Designing an antibody Fv against a ribonuclease P protein

Target, the ribonuclease P protein component from Oscillospiraceae: MRNRRTPKGHRYVVFLSIGGFFLKGTIKLNKEFRYAYNRGKKVVTDRIVMHYNKNRTPVTKYGITVSTVIGKAHMRNRIKRLIREAYKDEKKLIKPGYNIIFVARSKCAFSSLKDIKSSMNECLLKAELKESML

Starting Fv, heavy and light variable domains: VH: QVQLKESGPGLVAPSQSLSITCTVSGFPDTDANVHWVRQPPGKGLEWLGVINYSGKTGYNSALMSRLSINRDNSKSQVFLKLNSLQTDDTAIYYCARTENGFSRKFEYWGQGTLVTVSA VL: DIQMTQSPASLSASVGETVTITCRASENIPFLLAWYQHKQGKSPQLLVYNANNLAEGVPSRFSGSGSGTQFSLKINSLQPEDFGSYYCQHNYNLPATFGGGTKLEIK

A model of the two together, with the target as the first chain:
């Protein structure tokens, strides 16, 4: 787990699963985070902000940013776990070839998994990144 | 760029079946959904159904017992079939397409083909 | 199935006027609503998607608003080419139903 700052001063944590295939699907480079923030598109909801941009690979990767302003380490880790769990349910329907960054807003600290799934779904639908009705 | 064209029978007798072909050209995108929409004379637009690239379909519940949609990806064609025609199936029939399988907006439309159901 | 109730069914206005057409969904469809223009003898044309985004090439005098179950299309400073029929459509789930339409006629 690594703590990093966005260009706007937010800290974020990149979680990497040790042991192979689960390293797929996460953004690994700070420059990719910075590019998404500076040149990517975004969707704002009450619980999360989603930044996204095309990448040059056939797979979609994601990252999570939780600012230290939101709370202590245990709270930030809980928020990251909820966002990862929500993404797990969506990932098979997500358009390939994108870098996606979910930025937690303060309301996440008091949100259920259901609430975060709802905000993530809104982001994905507004960005046209979720497979349509079929 | 992307073009859609409906080809249909024009005049069909009641109780027979209607078949319309939508030919899609001018794009390499394989993920797009094709929708069918009709407009009866003096009435509004009515959504009929959709087919995705893999052949999965969804239908208007009022018509689903008579309606089928199929496709032939090698010819870039989508087919609408409506059985047991009645005179109130007279309409202009359109095919419409999204930009890709992740878009929900009907950006591309055919010119429409009139089908008249009359004895 | 989600029903879309559109009003008014017909509307008369003069060039230069501003008009508003409304659309109500029978169930929550968050922002997943589109507006189409349909002129007689032509194909329908996308105007607005996701409630408030203008489609490519659509004049800025068109605007969409609303969320949930209540939506509006506003046309500022009507032009002669704006007369015709307008339809809302949800695309939240299937069936992707249309509203009943609004015929906009020159006064």
């Amino acid at each position: 787990m690594r703590n990093r700052r966005t260009p706007k001063g937010h800290r974020y944590v990149v979680f990497l699963s040790i042991g192979g295939f689960f390293l797929k699907g996460t953004i690994k480079l700070n420059k990719e985070f910075r590019y998404a923030y500076n040149r990517g598109k975004k969707v704002v909801t009450d619980r999360i902000v989603m930044h996204y941009n095309k990448n040059r690979t056939p797979v979609t990767k994601y990252g999570i940013t939780v600012s230290t302003v939101i709370g202590k380490a245990h709270m930030r880790n809980r928020i990251k776990r909820l966002i990862r769990e929500a993404y797990k349910d969506e990932k098979k329907l997500i358009k390939p070839g994108y870098n996606i960054i979910f930025v937690a807003r303060s309301k996440c600290a008091f949100s259920s998994l259901k609430d975060i799934k709802s905000s993530m779904n809104e982001c994905l639908l507004k960005a046209e990144l979720k497979e349509s009705m079929l | 760029q992307v073009q859609l064209k409906e080809s249909g029978p024009g005049l069909v007798a009641p109780s027979q079946s209607l078949s319309i072909t939508c030919t899609v050209s001018g794009f390499p995108d394989t993920d797009a959904n094709v929708h069918w929409v009709r407009q009866p004379p003096g009435k509004g637009l009515e959504w009929l159904g959709v087919i995705n690239y893999s052949g999965k379909t969804g239908y208007n519940s009022a018509l689903m017992s008579r309606l089928s949609i199929n496709r032939d990806n090698s010819k870039s064609q989508v087919f609408l079939k409506l059985n047991s025609l009645q005179t109130d199936d007279t309409a202009i029939y359109y095919c419409a397409r999204t930009e890709n399988g992740f878009s929900r907006k009907f950006e591309y439309w055919g010119q429409g083909t009139l089908v008249t159901v009359s004895a | 199935d989600i029903q879309m109730t559109q009003s008014p069914a017909s509307l008369s206005a003069s060039v230069g006027e501003t008009v508003t057409i409304t659309c109500r969904a029978s169930e929550n469809i968050p922002f997943l609503l589109a507006w189409y223009q349909h002129k007689q003898g032509k194909s329908p044309q996308l105007l607005v998607y996701n409630a408030n985004n203008l489609a490519e090439g659509v004049p800025s005098r068109f605007s969409g608003s609303g969320s949930g179950t209540q939506f509006s299309l506003k046309i500022n400073s009507l032009q002669p080419e704006d007369f015709g029929s307008y339809y809302c459509q949800h695309n939240y789930n299937l069936p992707a139903t249309f509203g009943g339409g609004t015929k906009l006629e020159i006064k």

The site comprises the target's C-terminal tail, Glu128 to Leu134, the preceding helix around Leu125, and a neighbouring stretch around Lys95. Antibody residues are marked heavy or light and numbered sequentially along each chain; unmarked residues belong to the target. All structures and binding outcomes here are computer predictions, not measurements. Each mutant is built from and compared with the reference, the best design so far.

1. Heavy Asn33Gln + light Phe31Trp has plainly compromised predicted affinity. In CDR-H1, the longer glutamine loses asparagine's hydrogen bond to Ser132, and one from heavy Gly101 to that serine also disappears. In CDR-L1, tryptophan keeps phenylalanine's packing against Glu122 and Lys126 but gives up Leu125. Either substitution could be responsible.

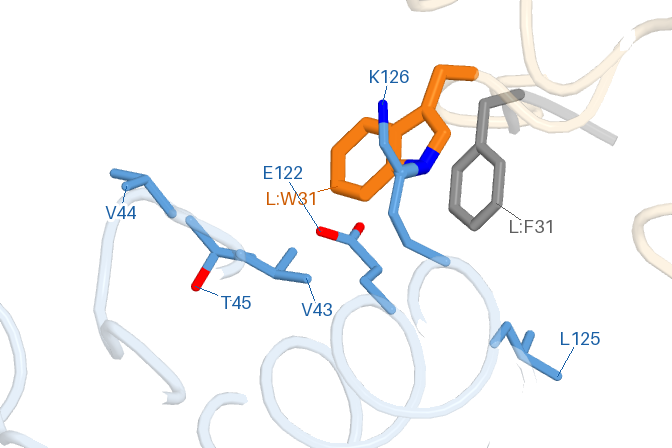
Light Phe31Trp near Glu122, Leu125 and Lys126, with the old side chain gray, the new one orange and target residues blue. Dashes in these pictures mark polar contacts in a single prediction; the text counts only contacts that most of the models share.

2. Heavy Lys56Phe + Gly58Val is predicted to bind far worse. In the reference CDR-H2, lysine lies against Leu134 and glycine grazes it. The mutant cannot be placed reliably, so crowding by the bulkier side chains is only a guess.

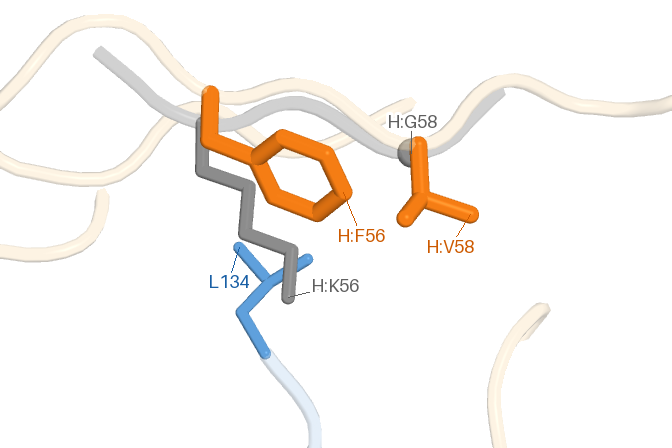
Heavy Lys56Phe + Gly58Val beside Leu134, overlaid on the reference pose.

3. Heavy Arg104Gln + light Leu32Asn + Asn91Gly + Leu94Arg greatly reduces predicted engagement. Heavy Arg104 originally rests on Ser132, while light Asn91 and Leu94 in CDR-L3 cover Met133, the leucine also reaching Leu134. No dependable pose emerges. A charge beside these hydrophobic residues may be costly, but it is only one of several changes.

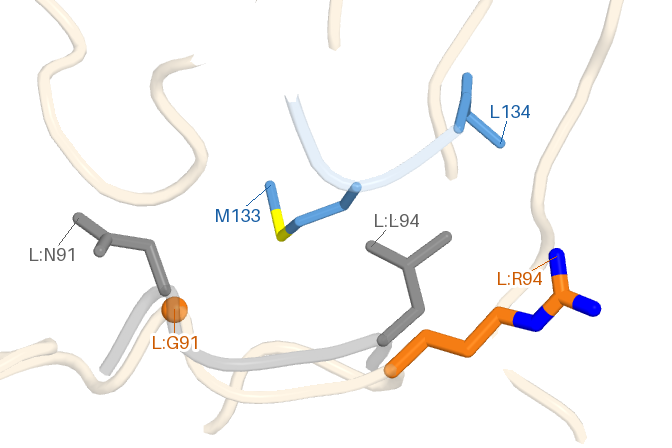
Light Leu94Arg + Asn91Gly near Met133 and Leu134, overlaid on the reference pose.

4. Heavy Arg104Ser + light Asn50Phe + Asn93His + Leu94Phe is classed as strongly affinity-reducing in the prediction. It replaces side chains packed along Ser132 to Leu134, together with asparagines that skim Leu125, Lys126 and Met133. The binding geometry is too uncertain to identify a cause.

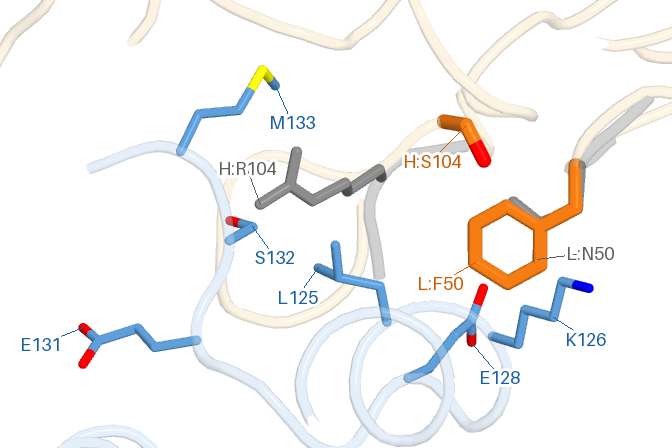
Light Asn50Phe + heavy Arg104Ser near Leu125, Lys126 and Ser132, overlaid on the reference pose.

5. Heavy Lys105Arg + light Pro30Leu is expected to bind plainly more strongly and becomes the reference. Arginine in CDR-H3 preserves lysine's salt bridge to Glu128, and leucine brushes Leu125 where proline had no stable contact. A guanidinium group pairs well with a carboxylate, which may help. However, heavy Arg104 loses its packing on Ser132 and light Asn91 loosens from Met133, so contacts explain the gain only partly.

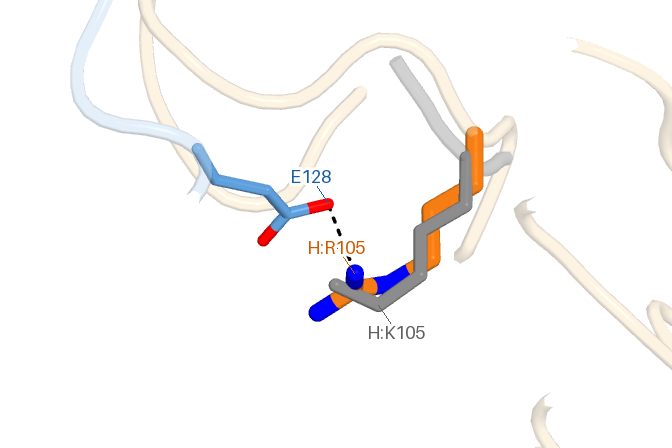
Heavy Lys105Arg beside Glu128.

6. Predicted affinity for heavy Phe102Asp + light Asn50Arg is severely compromised. The CDR-H3 phenylalanine lies against Lys95, Leu129, Lys130 and Glu131, whereas the CDR-L2 asparagine is peripheral. No reliable complex is obtained. A small, charged aspartate is probably a poor replacement for that broad nonpolar surface.

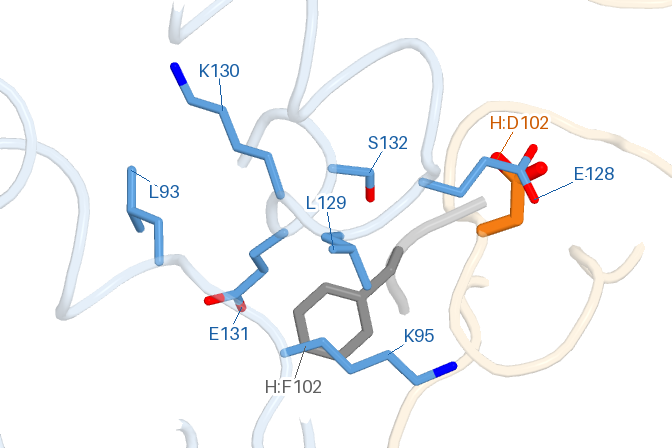
Heavy Phe102Asp near Lys95 and Leu129 to Glu131, overlaid on the reference pose.

7. Heavy Arg104Tyr + light Phe31Leu is judged far worse in predicted binding. The arginine now rests on Met133 in the reference, and the phenylalanine spans Glu122, Leu125 and Lys126. Altering both may loosen the hold on tail and helix together, though the mutant's placement is unresolved.

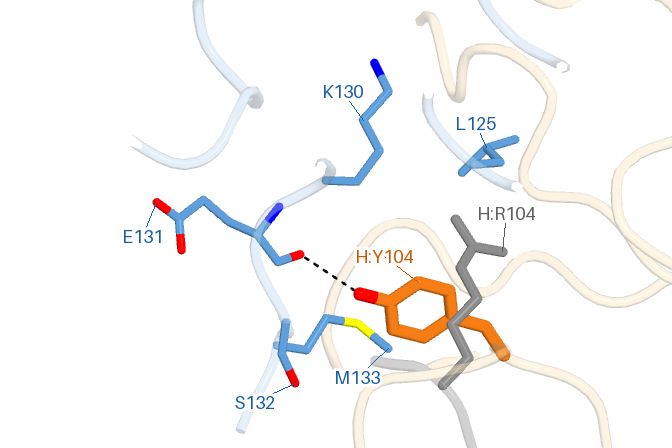
Heavy Arg104Tyr near Leu125, Ser132 and Met133.

8. Light Tyr92Trp + Leu94Phe leaves predicted engagement about unchanged, and the reference stays. Tryptophan exchanges a glancing contact with Met133 for others with Asn121, Leu125 and Leu134. Phenylalanine only grazes Leu134, where leucine packed against it and Met133. Heavy Arg104 regains Ser132, perhaps compensating.

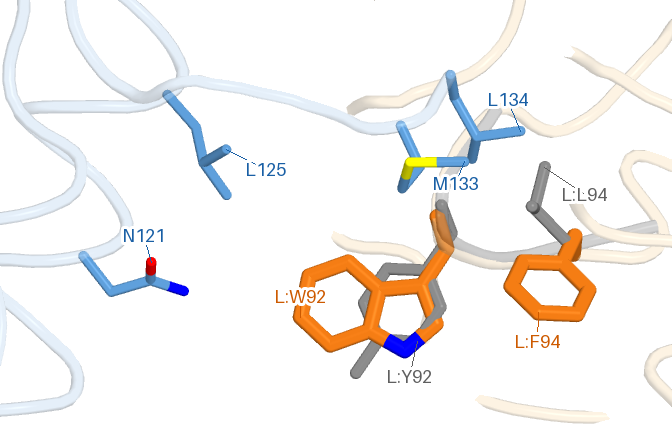
Light Leu94Phe + Tyr92Trp near Asn121, Leu125, Met133 and Leu134.

9. Heavy Gly101Ile + Phe102Arg is predicted to be plainly affinity-reducing. Isoleucine keeps glycine's backbone hydrogen bonding to Ser132 and adds packing against Glu131. Arginine covers much of the ring's former patch but brings a positive charge close to Lys95. Repulsion may outweigh the added contact.

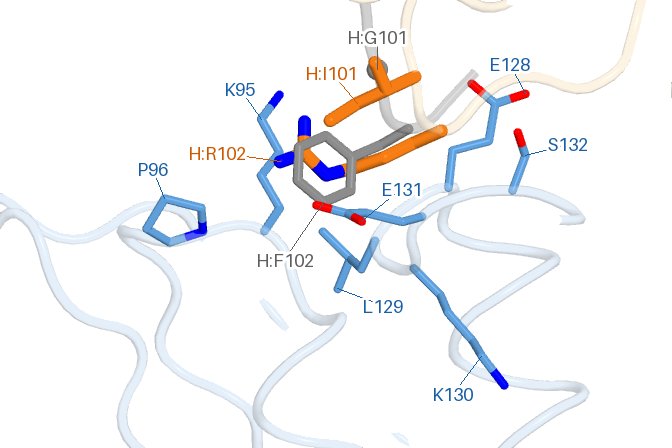
Heavy Phe102Arg + Gly101Ile near Lys95 and Glu128 to Ser132.

10. Heavy Gly101Ser + Phe102Leu + Ser103Ala + Arg104Lys is expected to bind much more weakly. Each substitution is chemically modest, but together they rebuild the CDR-H3 stretch that follows the tail from Glu128 to Met133. No trustworthy pose results, suggesting that similar charge and hydrophobicity are not enough here.

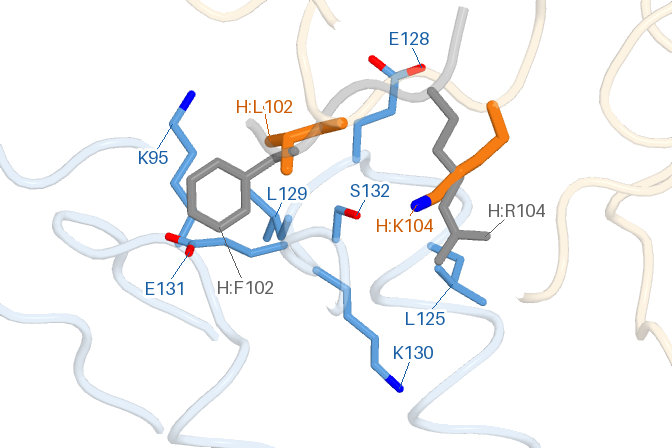
Heavy Phe102Leu + Arg104Lys near Lys95 and Leu129 to Ser132.

11. Computed affinity for heavy Asn33Glu + Lys56Met + Gly101His + Phe102Arg is severely compromised. Glutamate still hydrogen-bonds to Ser132, and methionine still meets Leu134, though without lysine's bond to its backbone. The pose moves: histidine loses glycine's bonding to Ser132, and arginine merely brushes Glu128. The lost CDR-H3 grip is a likely cause.

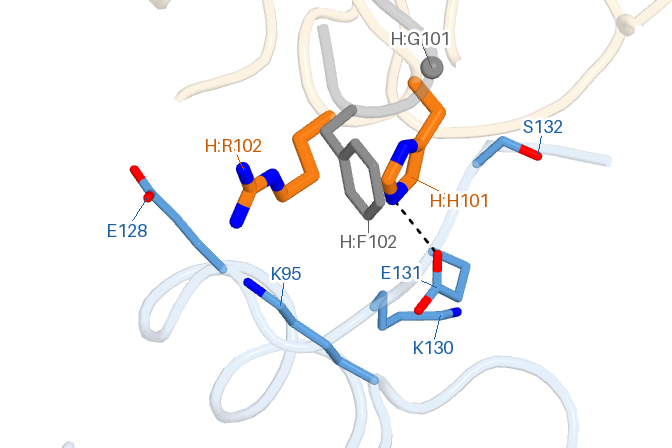
Heavy Phe102Arg + Gly101His near Lys95, Glu128, Glu131 and Ser132, with the old binder overlaid on the new pose.

12. Heavy Phe102Tyr + light Asn91Thr is judged plainly better in predicted binding and is carried forward. Tyrosine retains the ring's contacts with Lys95 and Leu129 to Glu131, and its hydroxyl may suit these partly polar surroundings. Threonine grazes Leu134 instead of Met133, while heavy Asn33 gains packing against Leu134. Neither substitution can be credited alone.

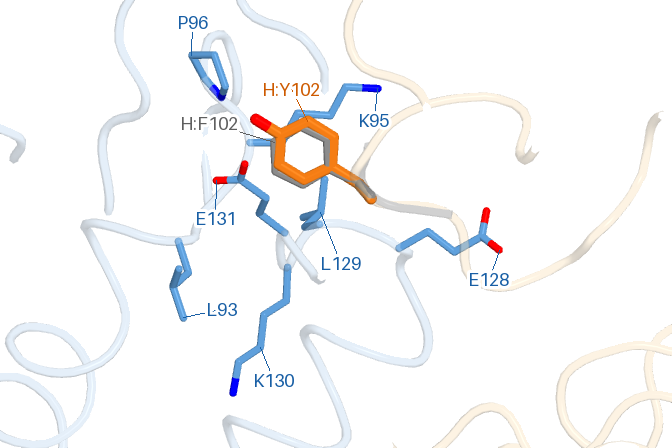
Heavy Phe102Tyr near Lys95, Leu129, Lys130 and Glu131.

13. Heavy Gly101Asp + light Tyr49Phe plainly reduces predicted engagement. The backbone bond to Ser132 survives, but aspartate places a negative charge near Glu131, probably an unfavorable pairing. In the light framework, phenylalanine loses tyrosine's faint contact with Glu128.

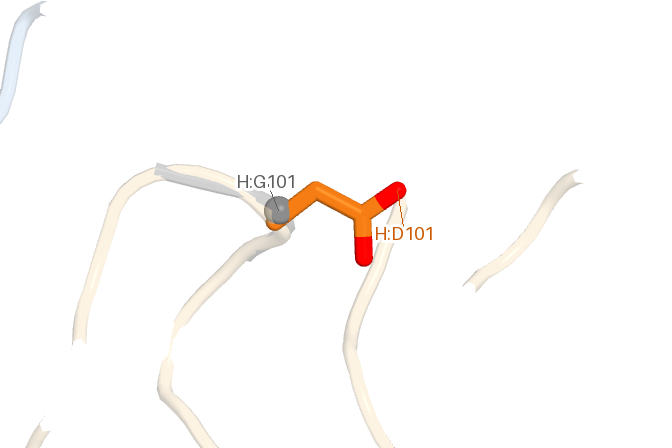
Heavy Gly101Asp, with no target residue near enough to be drawn.

14. Heavy Asn100Gly + light Leu94Phe is classed as strongly affinity-reducing in the prediction. Glycine gives up a marginal contact with Lys95, while phenylalanine packs against Met133 and Leu134 as leucine did. Elsewhere, heavy Asn33 loses its packing on both, and heavy His35 its bond to the Leu134 backbone. Since mutant 8 tolerates this phenylalanine, added CDR-H3 flexibility is a suspect, although the backgrounds differ.

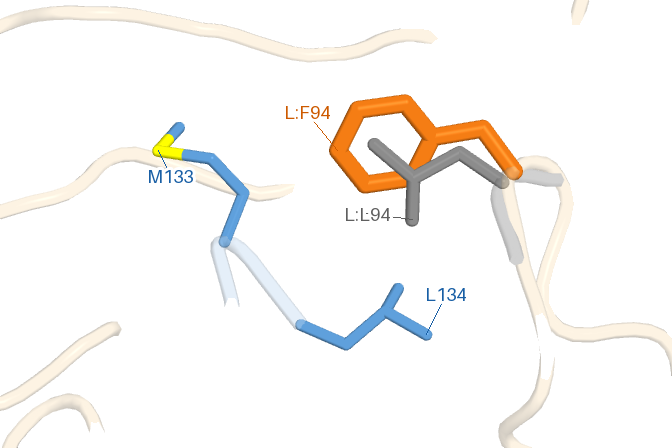
Light Leu94Phe beside Met133 and Leu134.

15. Light Phe31His + Leu94Ser is expected to bind plainly more weakly. Histidine keeps Leu125 and Lys126 but loses Glu122. The small, polar serine gives up Met133 and scarcely reaches Leu134, and heavy Asn33 and His35 lose backbone bonds to those residues. New contacts, including a hydrogen bond from light Asn50 to Glu128, apparently cannot compensate.

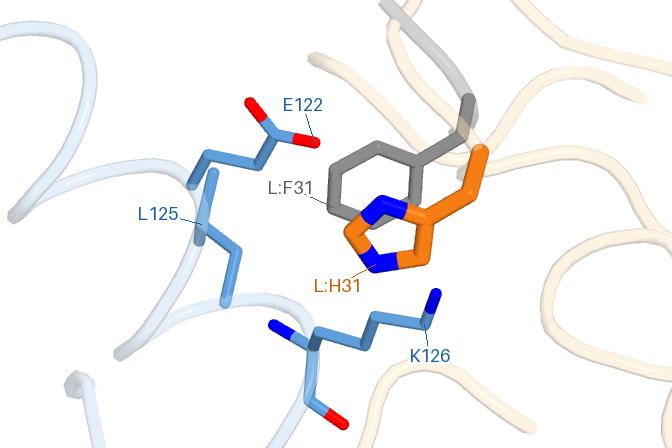
Light Phe31His near Glu122, Leu125 and Lys126.

16. Predicted affinity for light Phe31Leu + Asn50Lys is severely compromised. Lysine turns glancing contacts into a salt bridge with Glu128 and a hydrogen bond to the Lys126 backbone. Yet leucine loses Glu122 and Leu125, the binder shifts, and heavy Asn33 releases Met133 and Leu134. An attractive new charge pair need not repay a disturbed interface.

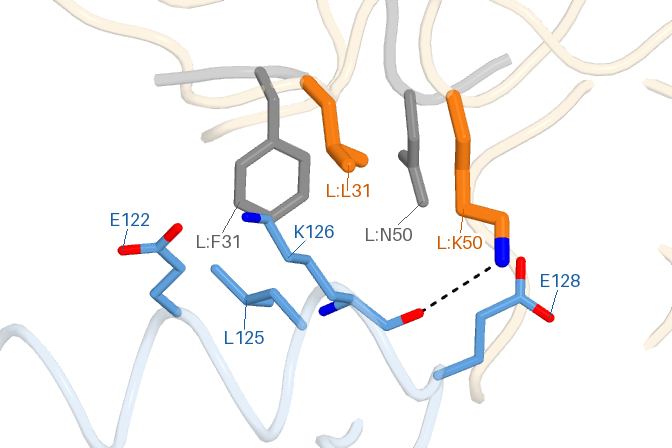
Light Phe31Leu + Asn50Lys near Glu122, Leu125, Lys126 and Glu128.

17. Heavy Ala32Gly + Asn33Arg + Asn100Ser + Ser103Thr is judged plainly better in predicted binding and becomes the reference. Arginine adds a salt bridge to Glu131, keeping asparagine's backbone bond to Ser132 and packing against Met133 and Leu134, though not its bond to Met133. Glycine and serine make no stable target contact, and threonine's remain marginal. The bridge is a plausible but unisolated source of the gain, which comes despite heavy Asp31 approaching Glu131 and light Leu94 leaving Met133.

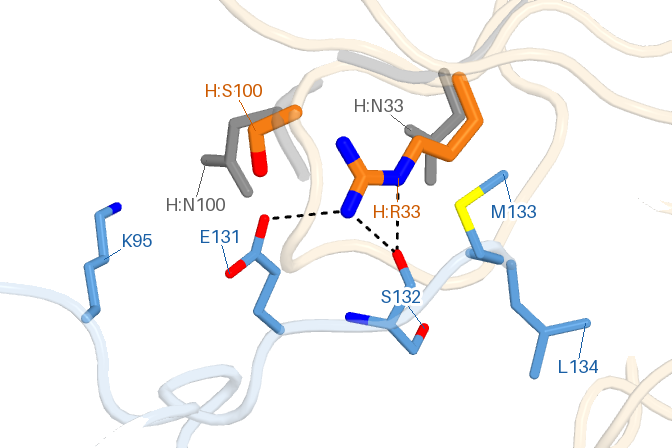
Heavy Asn33Arg + Asn100Ser near Lys95 and Glu131 to Leu134.

Mutant 17 is the best design overall and also carries the substitutions of mutants 5 and 12. Its interface is modelled with confidence, and its predicted binding is far better than that of the starting Fv.

Final Fv: VH: QVQLKESGPGLVAPSQSLSITCTVSGFPDTDGRVHWVRQPPGKGLEWLGVINYSGKTGYNSALMSRLSINRDNSKSQVFLKLNSLQTDDTAIYYCARTESGYTRRFEYWGQGTLVTVSA VL: DIQMTQSPASLSASVGETVTITCRASENILFLLAWYQHKQGKSPQLLVYNANNLAEGVPSRFSGSGSGTQFSLKINSLQPEDFGSYYCQHTYNLPATFGGGTKLEIK

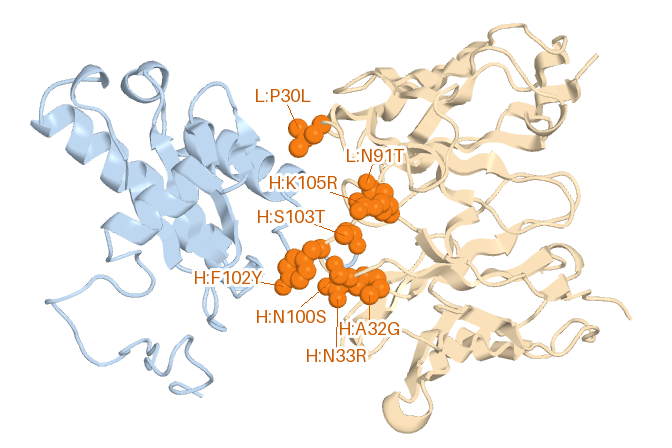
The final complex, with the target pale blue, the binder pale orange and side chains that differ from the start as orange spheres.

The predictions favor a binder that grips the tail along its length. Arginines at heavy 33 and 105 pair with Glu131 and Glu128. An aromatic ring at heavy 102, tyrosine in the best design, covers Lys95 and Leu129 to Glu131. Heavy Gly101 and Arg104 hydrogen-bond to Ser132, and every mutant replacing either fares worse. Heavy Val50, Asn52 and Lys56 enclose Met133, while heavy His35 and a hydrophobic side chain at light 94 hold Leu134. Light Phe31 covers Leu125 and Lys126 on the helix.

Because substitutions always come in groups, these preferences remain inferences. The predictions disfavor a charge at heavy 102, an acid at heavy 101 near Glu131, polar residues at light 94, larger side chains at light 50, and replacing light Phe31 even with another ring.